# Nanobody design against a DUF2922 protein

The target is a DUF2922 domain-containing protein from Youngiibacter.

Target sequence: MNSLSMVFVNKAGRNSTVRIPKVRTDVTELEIQELMNLLITKNVLFEGDQELESIDSAVITRQETMAV

Starting nanobody, numbered sequentially along the chain: QVQLVESGGGLVQAGGSLRLACIASGRTFEINLMAWFRQAPGKEREFVAAILGILGITYYGESVKGRFTISRDNAKNTVYLQMNRLKPEDTAVYFCAAAKKFTRSYYLPERYDFWGQGTQVTVSS

Co-folded model of the target and the binder:
């Protein structure tokens, strides 16, 4: 399972993380960038000083559940 | 290392049109935002237009909205500025700029990582 953590800087100058717990294994850096662009542009997740201002980084975390 | 080269500047009569091009080369896959700025003598650089990402969301300065159109050809790594109904007030050096990361402060020159050398546009009355 791949999870995606998208790190933004908000209007207060602080990092704000939006996490998607399950993404495709073949998601590309370009697709992630376009999603982050859209989240900043639409400005629908946060209000006031917590509104997203810019992109900081993104991390895909790969976690495998082992059957025992 | 991204290099930006502008072209298409020149002398044009008021009411006329020009199309500027900005060709990007180098590590262009790192670029998320491209923009045009302009600077008239004795003035600060002014935001003109920007285009964001692959989807091509566009932004315009108020003084050019409705007259200028920014567009991009992704296959050619080229951004265009179509300038219509030109006025003497549009006379300036026009700069292409690029940024790796998008910010809502796209109108501020200091947010841009790479700059072209500029192309002169002169609009005569």
């Amino acid at each position: 399972m791949n999870s995606l953590s998208m790190v933004f800087v908000n209007k207060a100058g602080r990092n704000s993380t939006v996490r998607i717990p399950k993404v495709r294994t073949d998601v590309t850096e370009l697709e992630i960038q376009e999603l982050m662009n859209l989240l900043i542009t639409k400005n629908v997740l946060f209000e006031g000083d917590q509104e997203l201002e810019s992109i900081d980084s993104a991390v895909i975390t790969r976690q495998e559940t082992m059957a025992v | 290392q991204v290099q930006l080269v502008e072209s298409g500047g020149g002398l044009v009569q008021a009411g006329g049109s020009l199309r500027l091009a900005c060709i990007a080369s180098g590590r262009t896959f790192e670029i998320n935002l491209m923009a045009w700025f302009r600077q008239a003598p004795g003035k600060e650089r002014e935001f003109v237009a920007a285009i964001l990402g692959i989807l091509g969301i566009t932004y315009y300065g108020e003084s050019v909205k409705g007259r200028f159109t920014i567009s991009r050809d992704n296959a050619k790594n080229t951004v265009y500025l179509q300038m219509n109904r030109l006025k003497p007030e549009d006379t300036a050096v026009y700069f292409c700029a690029a940024a790796k990361k998008f910010t809502r402060s796209y109108y501020l020159p200091e947010r841009y990582d790479f700059w072209g050398q500029g192309t002169q546009v002169t609009v005569s009355s």

All structures and effects on binding described here come from prediction, not from laboratory measurement.

## Step 1: Y59G

The swap Y59G is predicted to impair binding. In the starting design, our first parent, Tyr59 of binder CDR2 hydrogen-bonds to target Thr41. Glycine has no side chain to make that bond, and it leaves the backbone more flexible. The variant cannot be placed reliably on the target, so we can only infer that the hydroxyl, the ring or both matter.

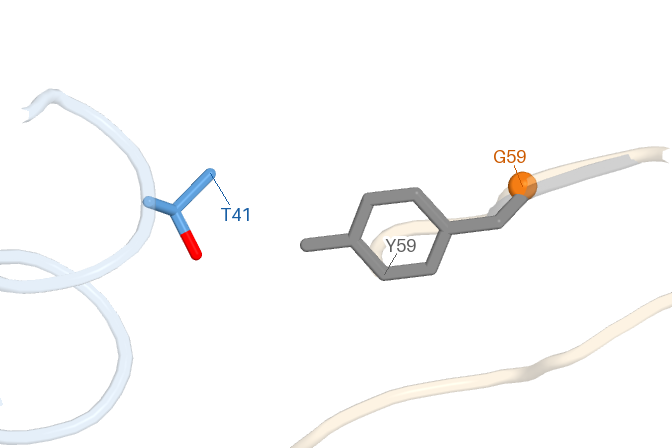
Y59G overlaid on the parent's pose near Thr41, with the old side chain in gray, the new residue in orange and the target in blue. These views use one predicted model apiece and draw its polar contacts as dashes; the text goes by what most predictions agree on, which may be fewer bonds.

## Step 2: T103S

With T103S in CDR3, predicted affinity is lower. Binder Thr103 hydrogen-bonds to target Glu53 and rests against target Ser54, both in a strand. Serine keeps the hydroxyl but lacks the methyl group, and no convincing binding position emerges for it. Threonine's branch may supply packing and favor the extended backbone that suits a neighboring strand.

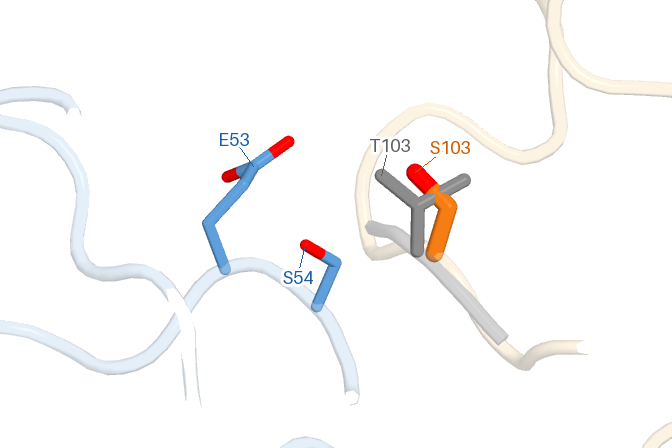
T103S overlaid on the parent's pose, beside target Glu53 and Ser54.

## Step 3: F29S

The F29S variant is expected to be a stronger binder. Neither phenylalanine nor serine at this CDR1 position makes steady contact with the target, and elsewhere binder Lys101 loses its packing against target Ile55. The contacts do not explain the gain, though removing a bulky ring could let CDR1 settle differently. This variant becomes the parent.

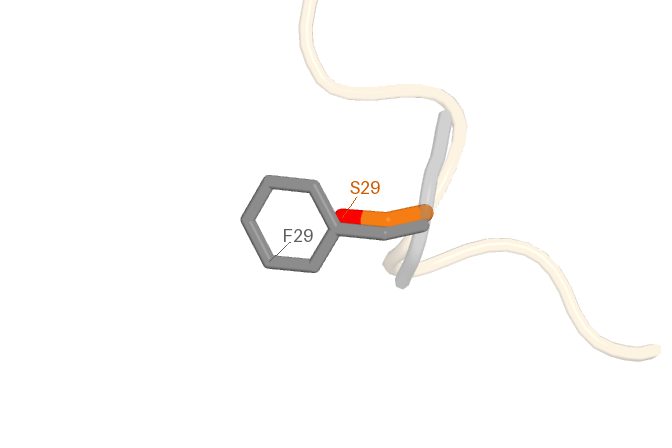
F29S, with no target residue close enough to show.

## Step 4: R104K

R104K, in CDR3, is predicted to be helpful. Binder Arg104 packs against target Ile40 and Glu53, hydrogen-bonds to the backbone of Ile40, and pairs backbone to backbone with Glu53. Lysine retains only the Ile40 packing and the backbone pairing. Nearby, binder Phe102 gains packing against target Asn37, while binder Thr103 loses its bond to target Glu53.

Lysine offers the same charge on a slimmer tip, which may let the loop sit more comfortably despite the lost bonds. The swap is carried forward.

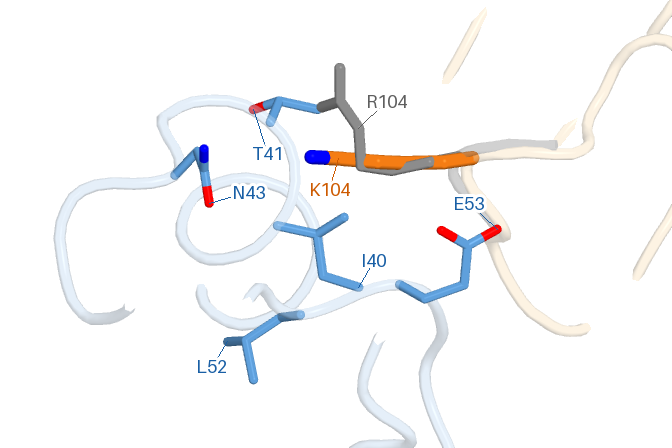
R104K among target Ile40, Thr41, Asn43, Leu52 and Glu53.

## Step 5: A99L

For A99L, the predicted effect is positive. Position 99 lies at the base of CDR3 and has no steady target contact before or after. Further along the loop, however, Lys101 gains packing against target Asp56, Phe102 gains packing against target Ile55, and Thr103 recovers its bond to target Glu53. Binder Asn32 gives up a hydrogen bond to target Gln33.

The larger hydrophobic side chain plausibly braces CDR3 from behind. Leu99 joins the parent.

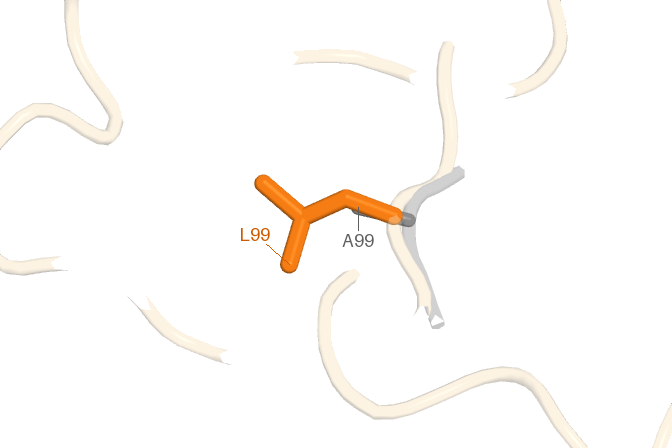
A99L, with no target residue within drawing range.

## Step 6: N32S

N32S is expected to make a much weaker binder. Asn32, in binder CDR1, lies against Gln33 and hydrogen-bonds to Asn37, both on a target helix. Serine is also polar, but it is shorter and lacks an amide that can both donate and accept bonds. The variant's placement is uncertain; a likely reason is that serine cannot reach the same partners.

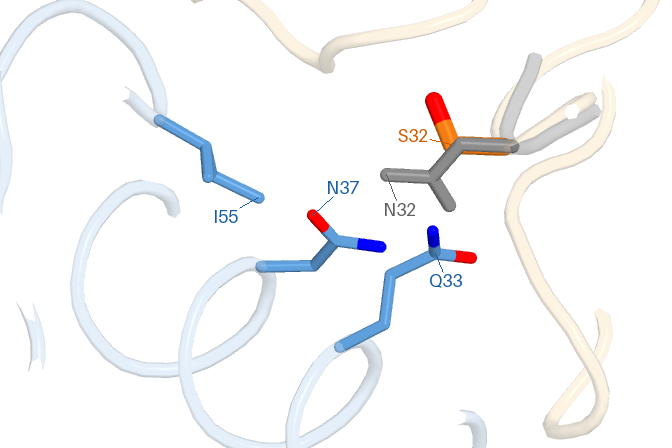
N32S with target Gln33, Asn37 and Ile55.

## Step 7: L52F

Predicted affinity is far lower with L52F. Leu52 of binder CDR2 packs against target Asn37, and the phenylalanine variant yields no dependable model of the complex. Both side chains are hydrophobic, so shape is the likelier cause: a broad, rigid ring may not fit where leucine meets the helix.

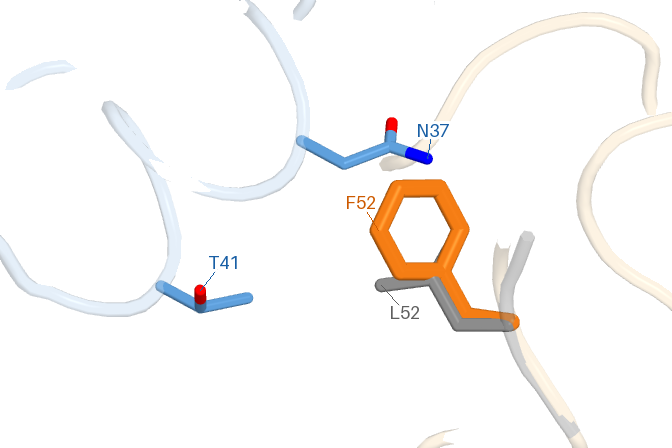
L52F superimposed on the parent's pose, near target Asn37 and Thr41.

## Step 8: G53D

G53D is predicted to be very harmful. Gly53 in binder CDR2 only grazes target Glu34 and Asn37, yet with aspartate there the nanobody has no well-defined position on the target. The swap adds bulk close to the helix and puts a negative charge near Glu34. It may also disfavor a backbone shape that glycine permits.

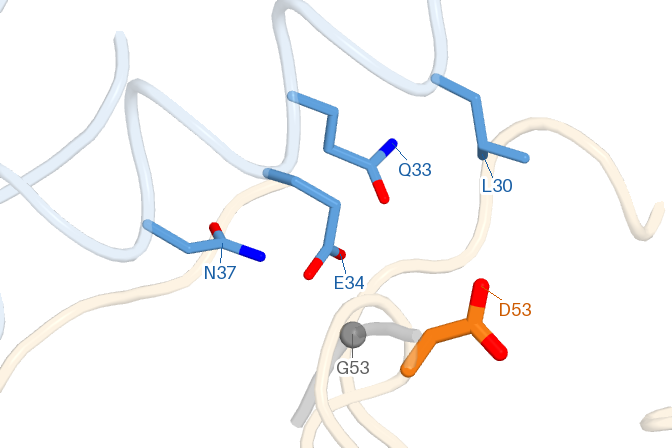
G53D superimposed on the parent's pose, facing target Leu30, Gln33, Glu34 and Asn37.

## Step 9: L55Y, Y59P and S105D

Together, L55Y, Y59P and S105D are predicted to impair binding severely. In the parent, binder Leu55 bonds through its backbone to target Glu34 and packs against target Leu38, while Tyr59 now just brushes target Thr41. Binder Ser105 hydrogen-bonds to target Glu53 through both backbone and side chain.

The new contacts cannot be modelled with confidence. Tyrosine could crowd the helix, proline could distort CDR2, and aspartate could repel Glu53, but this step cannot separate those explanations.

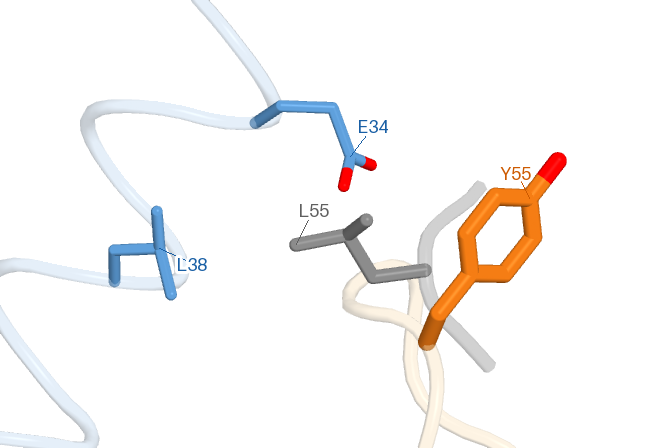
L55Y laid onto the parent's pose, next to target Glu34 and Leu38.

## Step 10: G53E, Y59W and K104N

The combination of G53E, Y59W and K104N has a strongly negative predicted effect. Binder Gly53 and Tyr59 touch the target helix only lightly, whereas Lys104 packs against target Ile40 and pairs with the backbone of target Glu53.

No trustworthy arrangement is found for the variant. Glutamate again brings bulk and negative charge near target Glu34, tryptophan enlarges position 59, and asparagine lacks lysine's long hydrocarbon stem. Any of them could contribute.

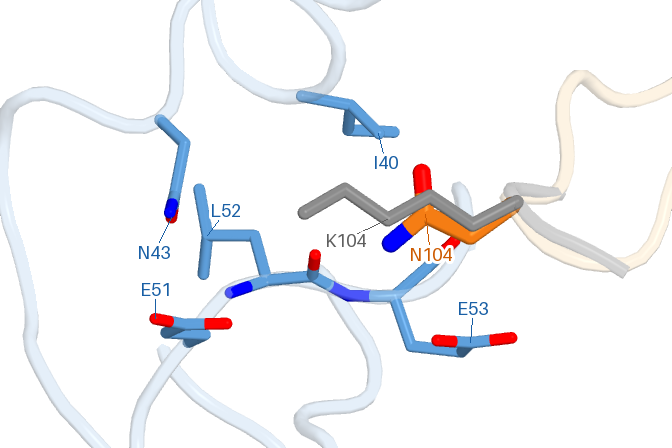
K104N laid onto the parent's pose, among target Ile40, Asn43, Glu51, Leu52 and Glu53.

## Step 11: G53N

G53N gives a design expected to be a far weaker binder. Asparagine is about the size of aspartate but neutral, and it too leaves the complex poorly defined. Repulsion from target Glu34 therefore cannot be the whole explanation for step 8. More probably, binder position 53 needs glycine's small size or backbone freedom to lie beside target Glu34 and Asn37.

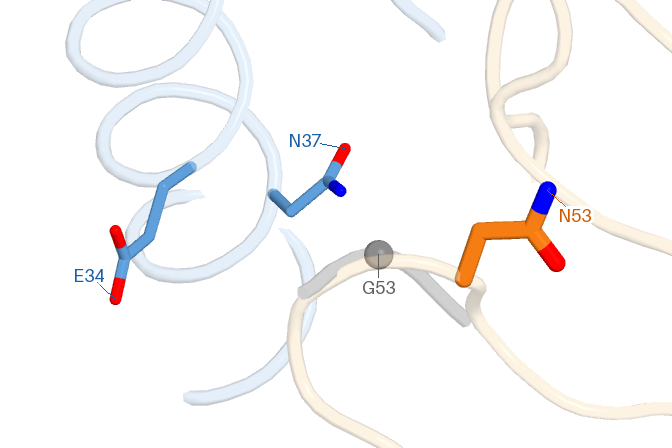
G53N beside target Glu34 and Asn37.

## Step 12: M34T, L55V and K100R

With M34T, L55V and K100R, predicted affinity is higher. Binder position 34, in CDR1, has no steady target contact as either residue. In CDR2, Val55 keeps the backbone bond to target Glu34 but loses leucine's packing against target Leu38. In CDR3, Arg100 lightly touches target Gln33, where lysine had no steady contact. Binder Asn32 also regains its hydrogen bond to Gln33.

That restored bond may help, and the Leu38 contact appears dispensable, but no single swap can take the credit. All three pass into the parent.

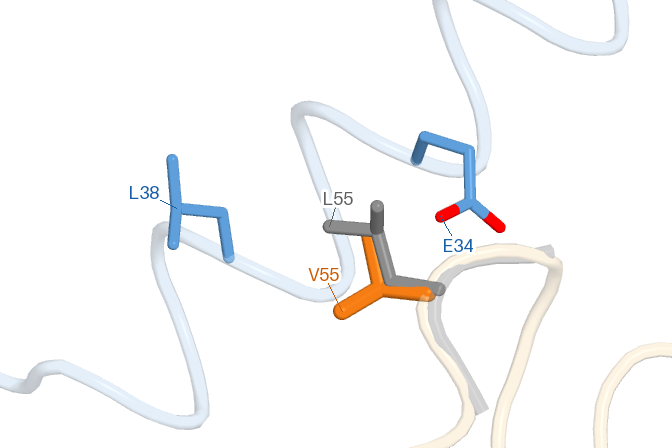
L55V with target Glu34 and Leu38.

## Step 13: Y59D

The predicted effect of Y59D is strongly negative. Binder Tyr59 makes only glancing contact with target Thr41, so direct contacts explain little, and the variant's own are unresolved. Glycine and aspartate both remove the aromatic ring, which suggests that it supports the surrounding binder structure or covers the edge of the interface.

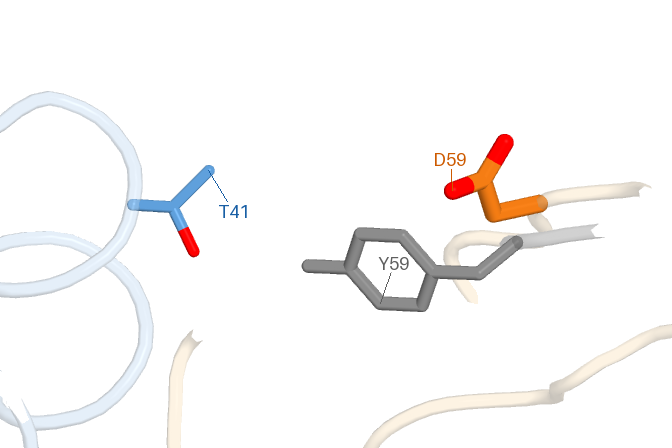
Y59D near target Thr41.

## Step 14: F102I

F102I is predicted to do great harm to binding. Binder Phe102 packs against Asn37, Ile40 and Thr41 on the target helix and Ile55 on the strand, and it pairs backbone to backbone with Ile55. It thus spans both parts of the site. The isoleucine variant does not settle into a credible position, perhaps because a smaller, branched side chain cannot fill the space of a flat ring.

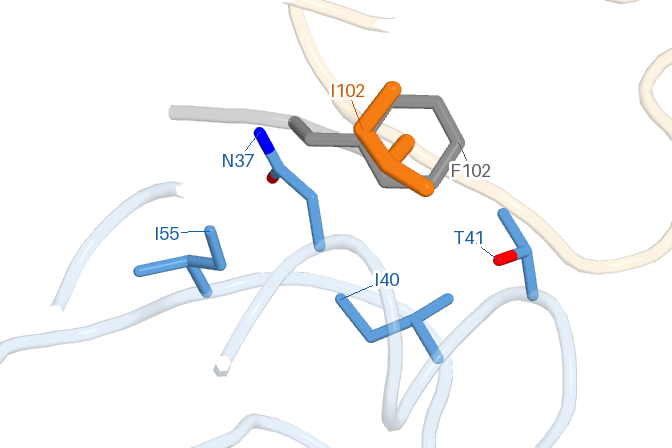
F102I surrounded by target Asn37, Ile40, Thr41 and Ile55.

## Step 15: F102W

F102W is also expected to be a much weaker binder. Tryptophan preserves aromatic character, yet the model cannot say with confidence where this variant sits. Its double ring may be too large for the space between target Ile40 and Ile55. Together with step 14, this points to a hollow that selects for phenylalanine's size and shape.

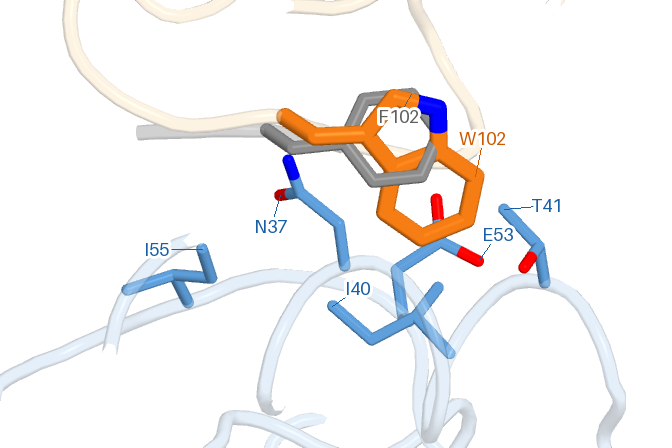
F102W overlaid on the parent's pose, with target Asn37, Ile40, Thr41, Glu53 and Ile55.

## Step 16: G53N

On the parent from step 12, G53N is predicted to impair binding greatly. This time the contacts can be read. Binder Asn53 makes no steady contact, losing even glycine's light touch on target Glu34 and Asn37. Binder Val55 gains packing against target Glu34 and Leu38, but binder Leu52 loses target Asn37, binder Ile54 loses target Leu30, and binder Asn32 loses its bond to target Gln33.

The added side chain seems to shift CDR2 along the helix, disturbing its neighbors while contributing nothing itself.

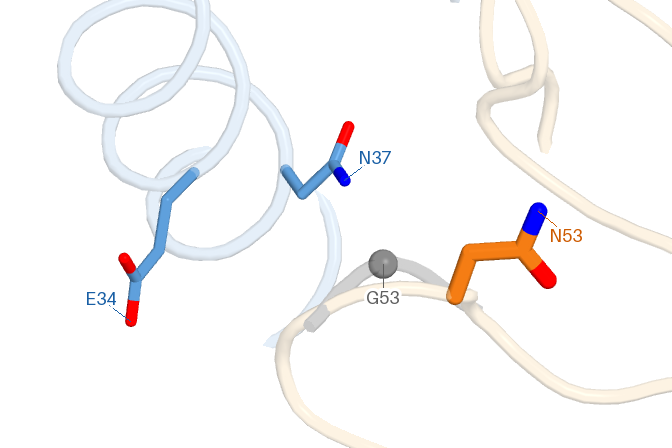
G53N in the newer parent, near target Glu34 and Asn37.

## Step 17: Y59D, R100D and S105R

Predicted affinity falls steeply with Y59D, R100D and S105R. In the parent, binder Tyr59 and Arg100 skim target Thr41 and Gln33 respectively, and binder Ser105 hydrogen-bonds to target Glu53. The variant has no reliable bound arrangement.

Arginine at 105 might in principle pair with Glu53, but it does not rescue this design. Since Y59D alone is predicted to be very harmful, we learn little about the other two swaps.

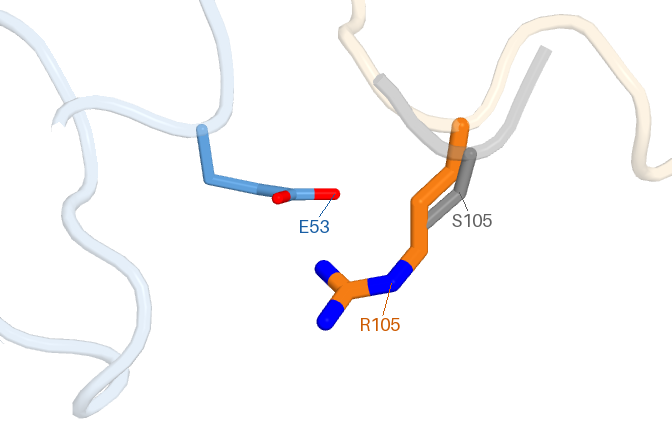
S105R superimposed on the parent's pose, beside target Glu53.

## Step 18: G53P, V55I and K101N

G53P, V55I and K101N are jointly predicted to be very harmful. Binder Gly53 lies close to the helix, and Val55 bonds through its backbone to target Glu34. Binder Lys101 packs along target Ile55 and Asp56 and hydrogen-bonds to the backbone of Asp56.

The variant's contacts remain uncertain. Proline restricts the backbone where glycine frees it, and asparagine lacks lysine's reach and charge. Both are plausible causes, and even the modest change to isoleucine cannot be judged separately.

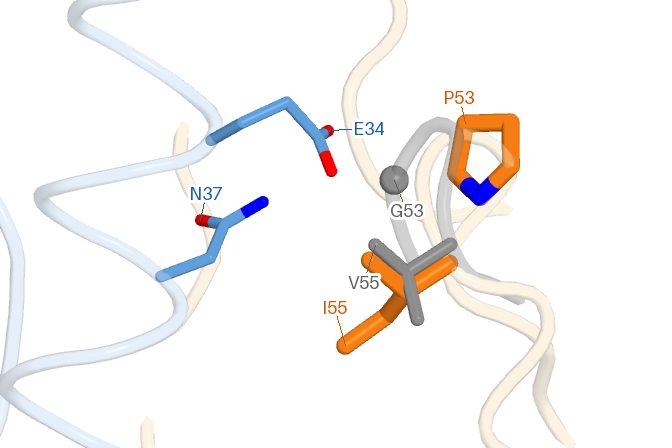
V55I and G53P laid onto the parent's pose, facing target Glu34 and Asn37.

## Step 19: N32E, G53L and K104R

A design with N32E, G53L and K104R is expected to be a far weaker binder, and it cannot be docked convincingly. Glutamate replaces the binder amide that bonds to target Gln33 and Asn37, and leucine adds bulk at binder position 53. Arginine, beside target Ile40 and Glu53, reverses the swap of step 4. Earlier single swaps make each change suspect, but their shares of the loss are unknown.

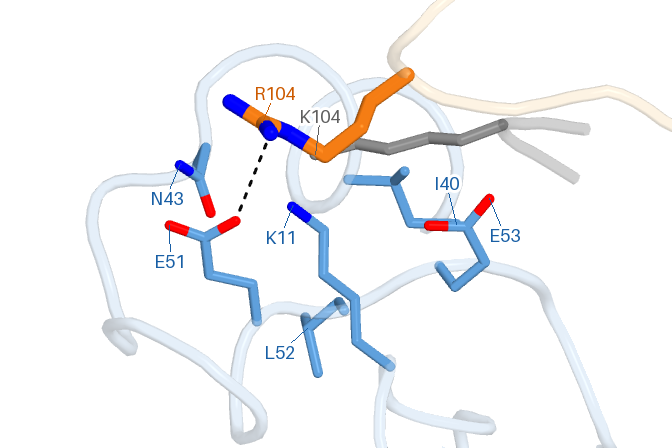
K104R with target Lys11, Ile40, Asn43, Glu51, Leu52 and Glu53.

## The final design

The best design overall is the parent from step 12, carrying F29S, M34T, L55V, A99L, K100R and R104K. Its predicted affinity is far higher than that of the start, and its interface is modelled with moderate confidence.

Final sequence: QVQLVESGGGLVQAGGSLRLACIASGRTSEINLTAWFRQAPGKEREFVAAILGIVGITYYGESVKGRFTISRDNAKNTVYLQMNRLKPEDTAVYFCAALRKFTKSYYLPERYDFWGQGTQVTVSS

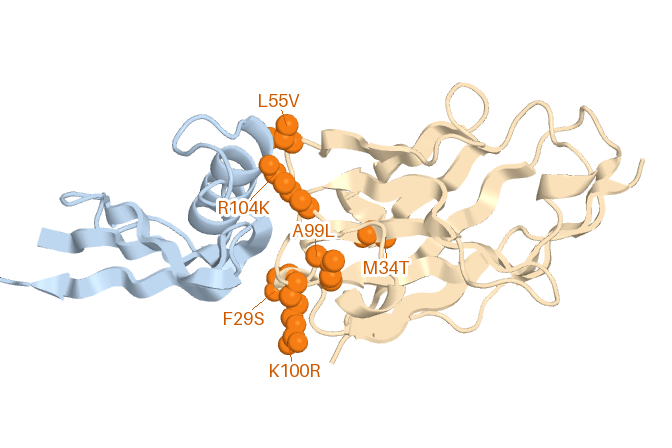
The final complex, with the target in pale blue, the binder in pale orange and the side chains that differ from the start as orange spheres.

## What this target wants

The predictions favor a binder that holds a helix and a neighboring strand together. Along the helix, they favor an amide at binder position 32 for target Gln33 and Asn37, with glycine at 53. Aliphatic side chains carry the CDR2 packing: Leu52 against target Asn37, Ile54 against target Leu30 and Glu34, and Ile57 against target Thr41. The backbone at binder positions 54 and 55 bonds to Glu34.

Along the strand, the favored CDR3 pairs its backbone with target Ile55 and Glu53, with Phe102 bridging to the helix. Lys101 lies along target Ile55 and Asp56, lysine is preferred to arginine at 104 beside target Ile40, and the small hydroxyl side chains of Thr103 and Ser105 bond to target Glu53. Positions without steady contact matter too, as Ser29 and Leu99 suggest.

The predictions disfavor adding a side chain at binder position 53, putting a ring at 52, shortening Asn32 or Thr103, removing the ring of Tyr59, and making Phe102 either smaller or larger.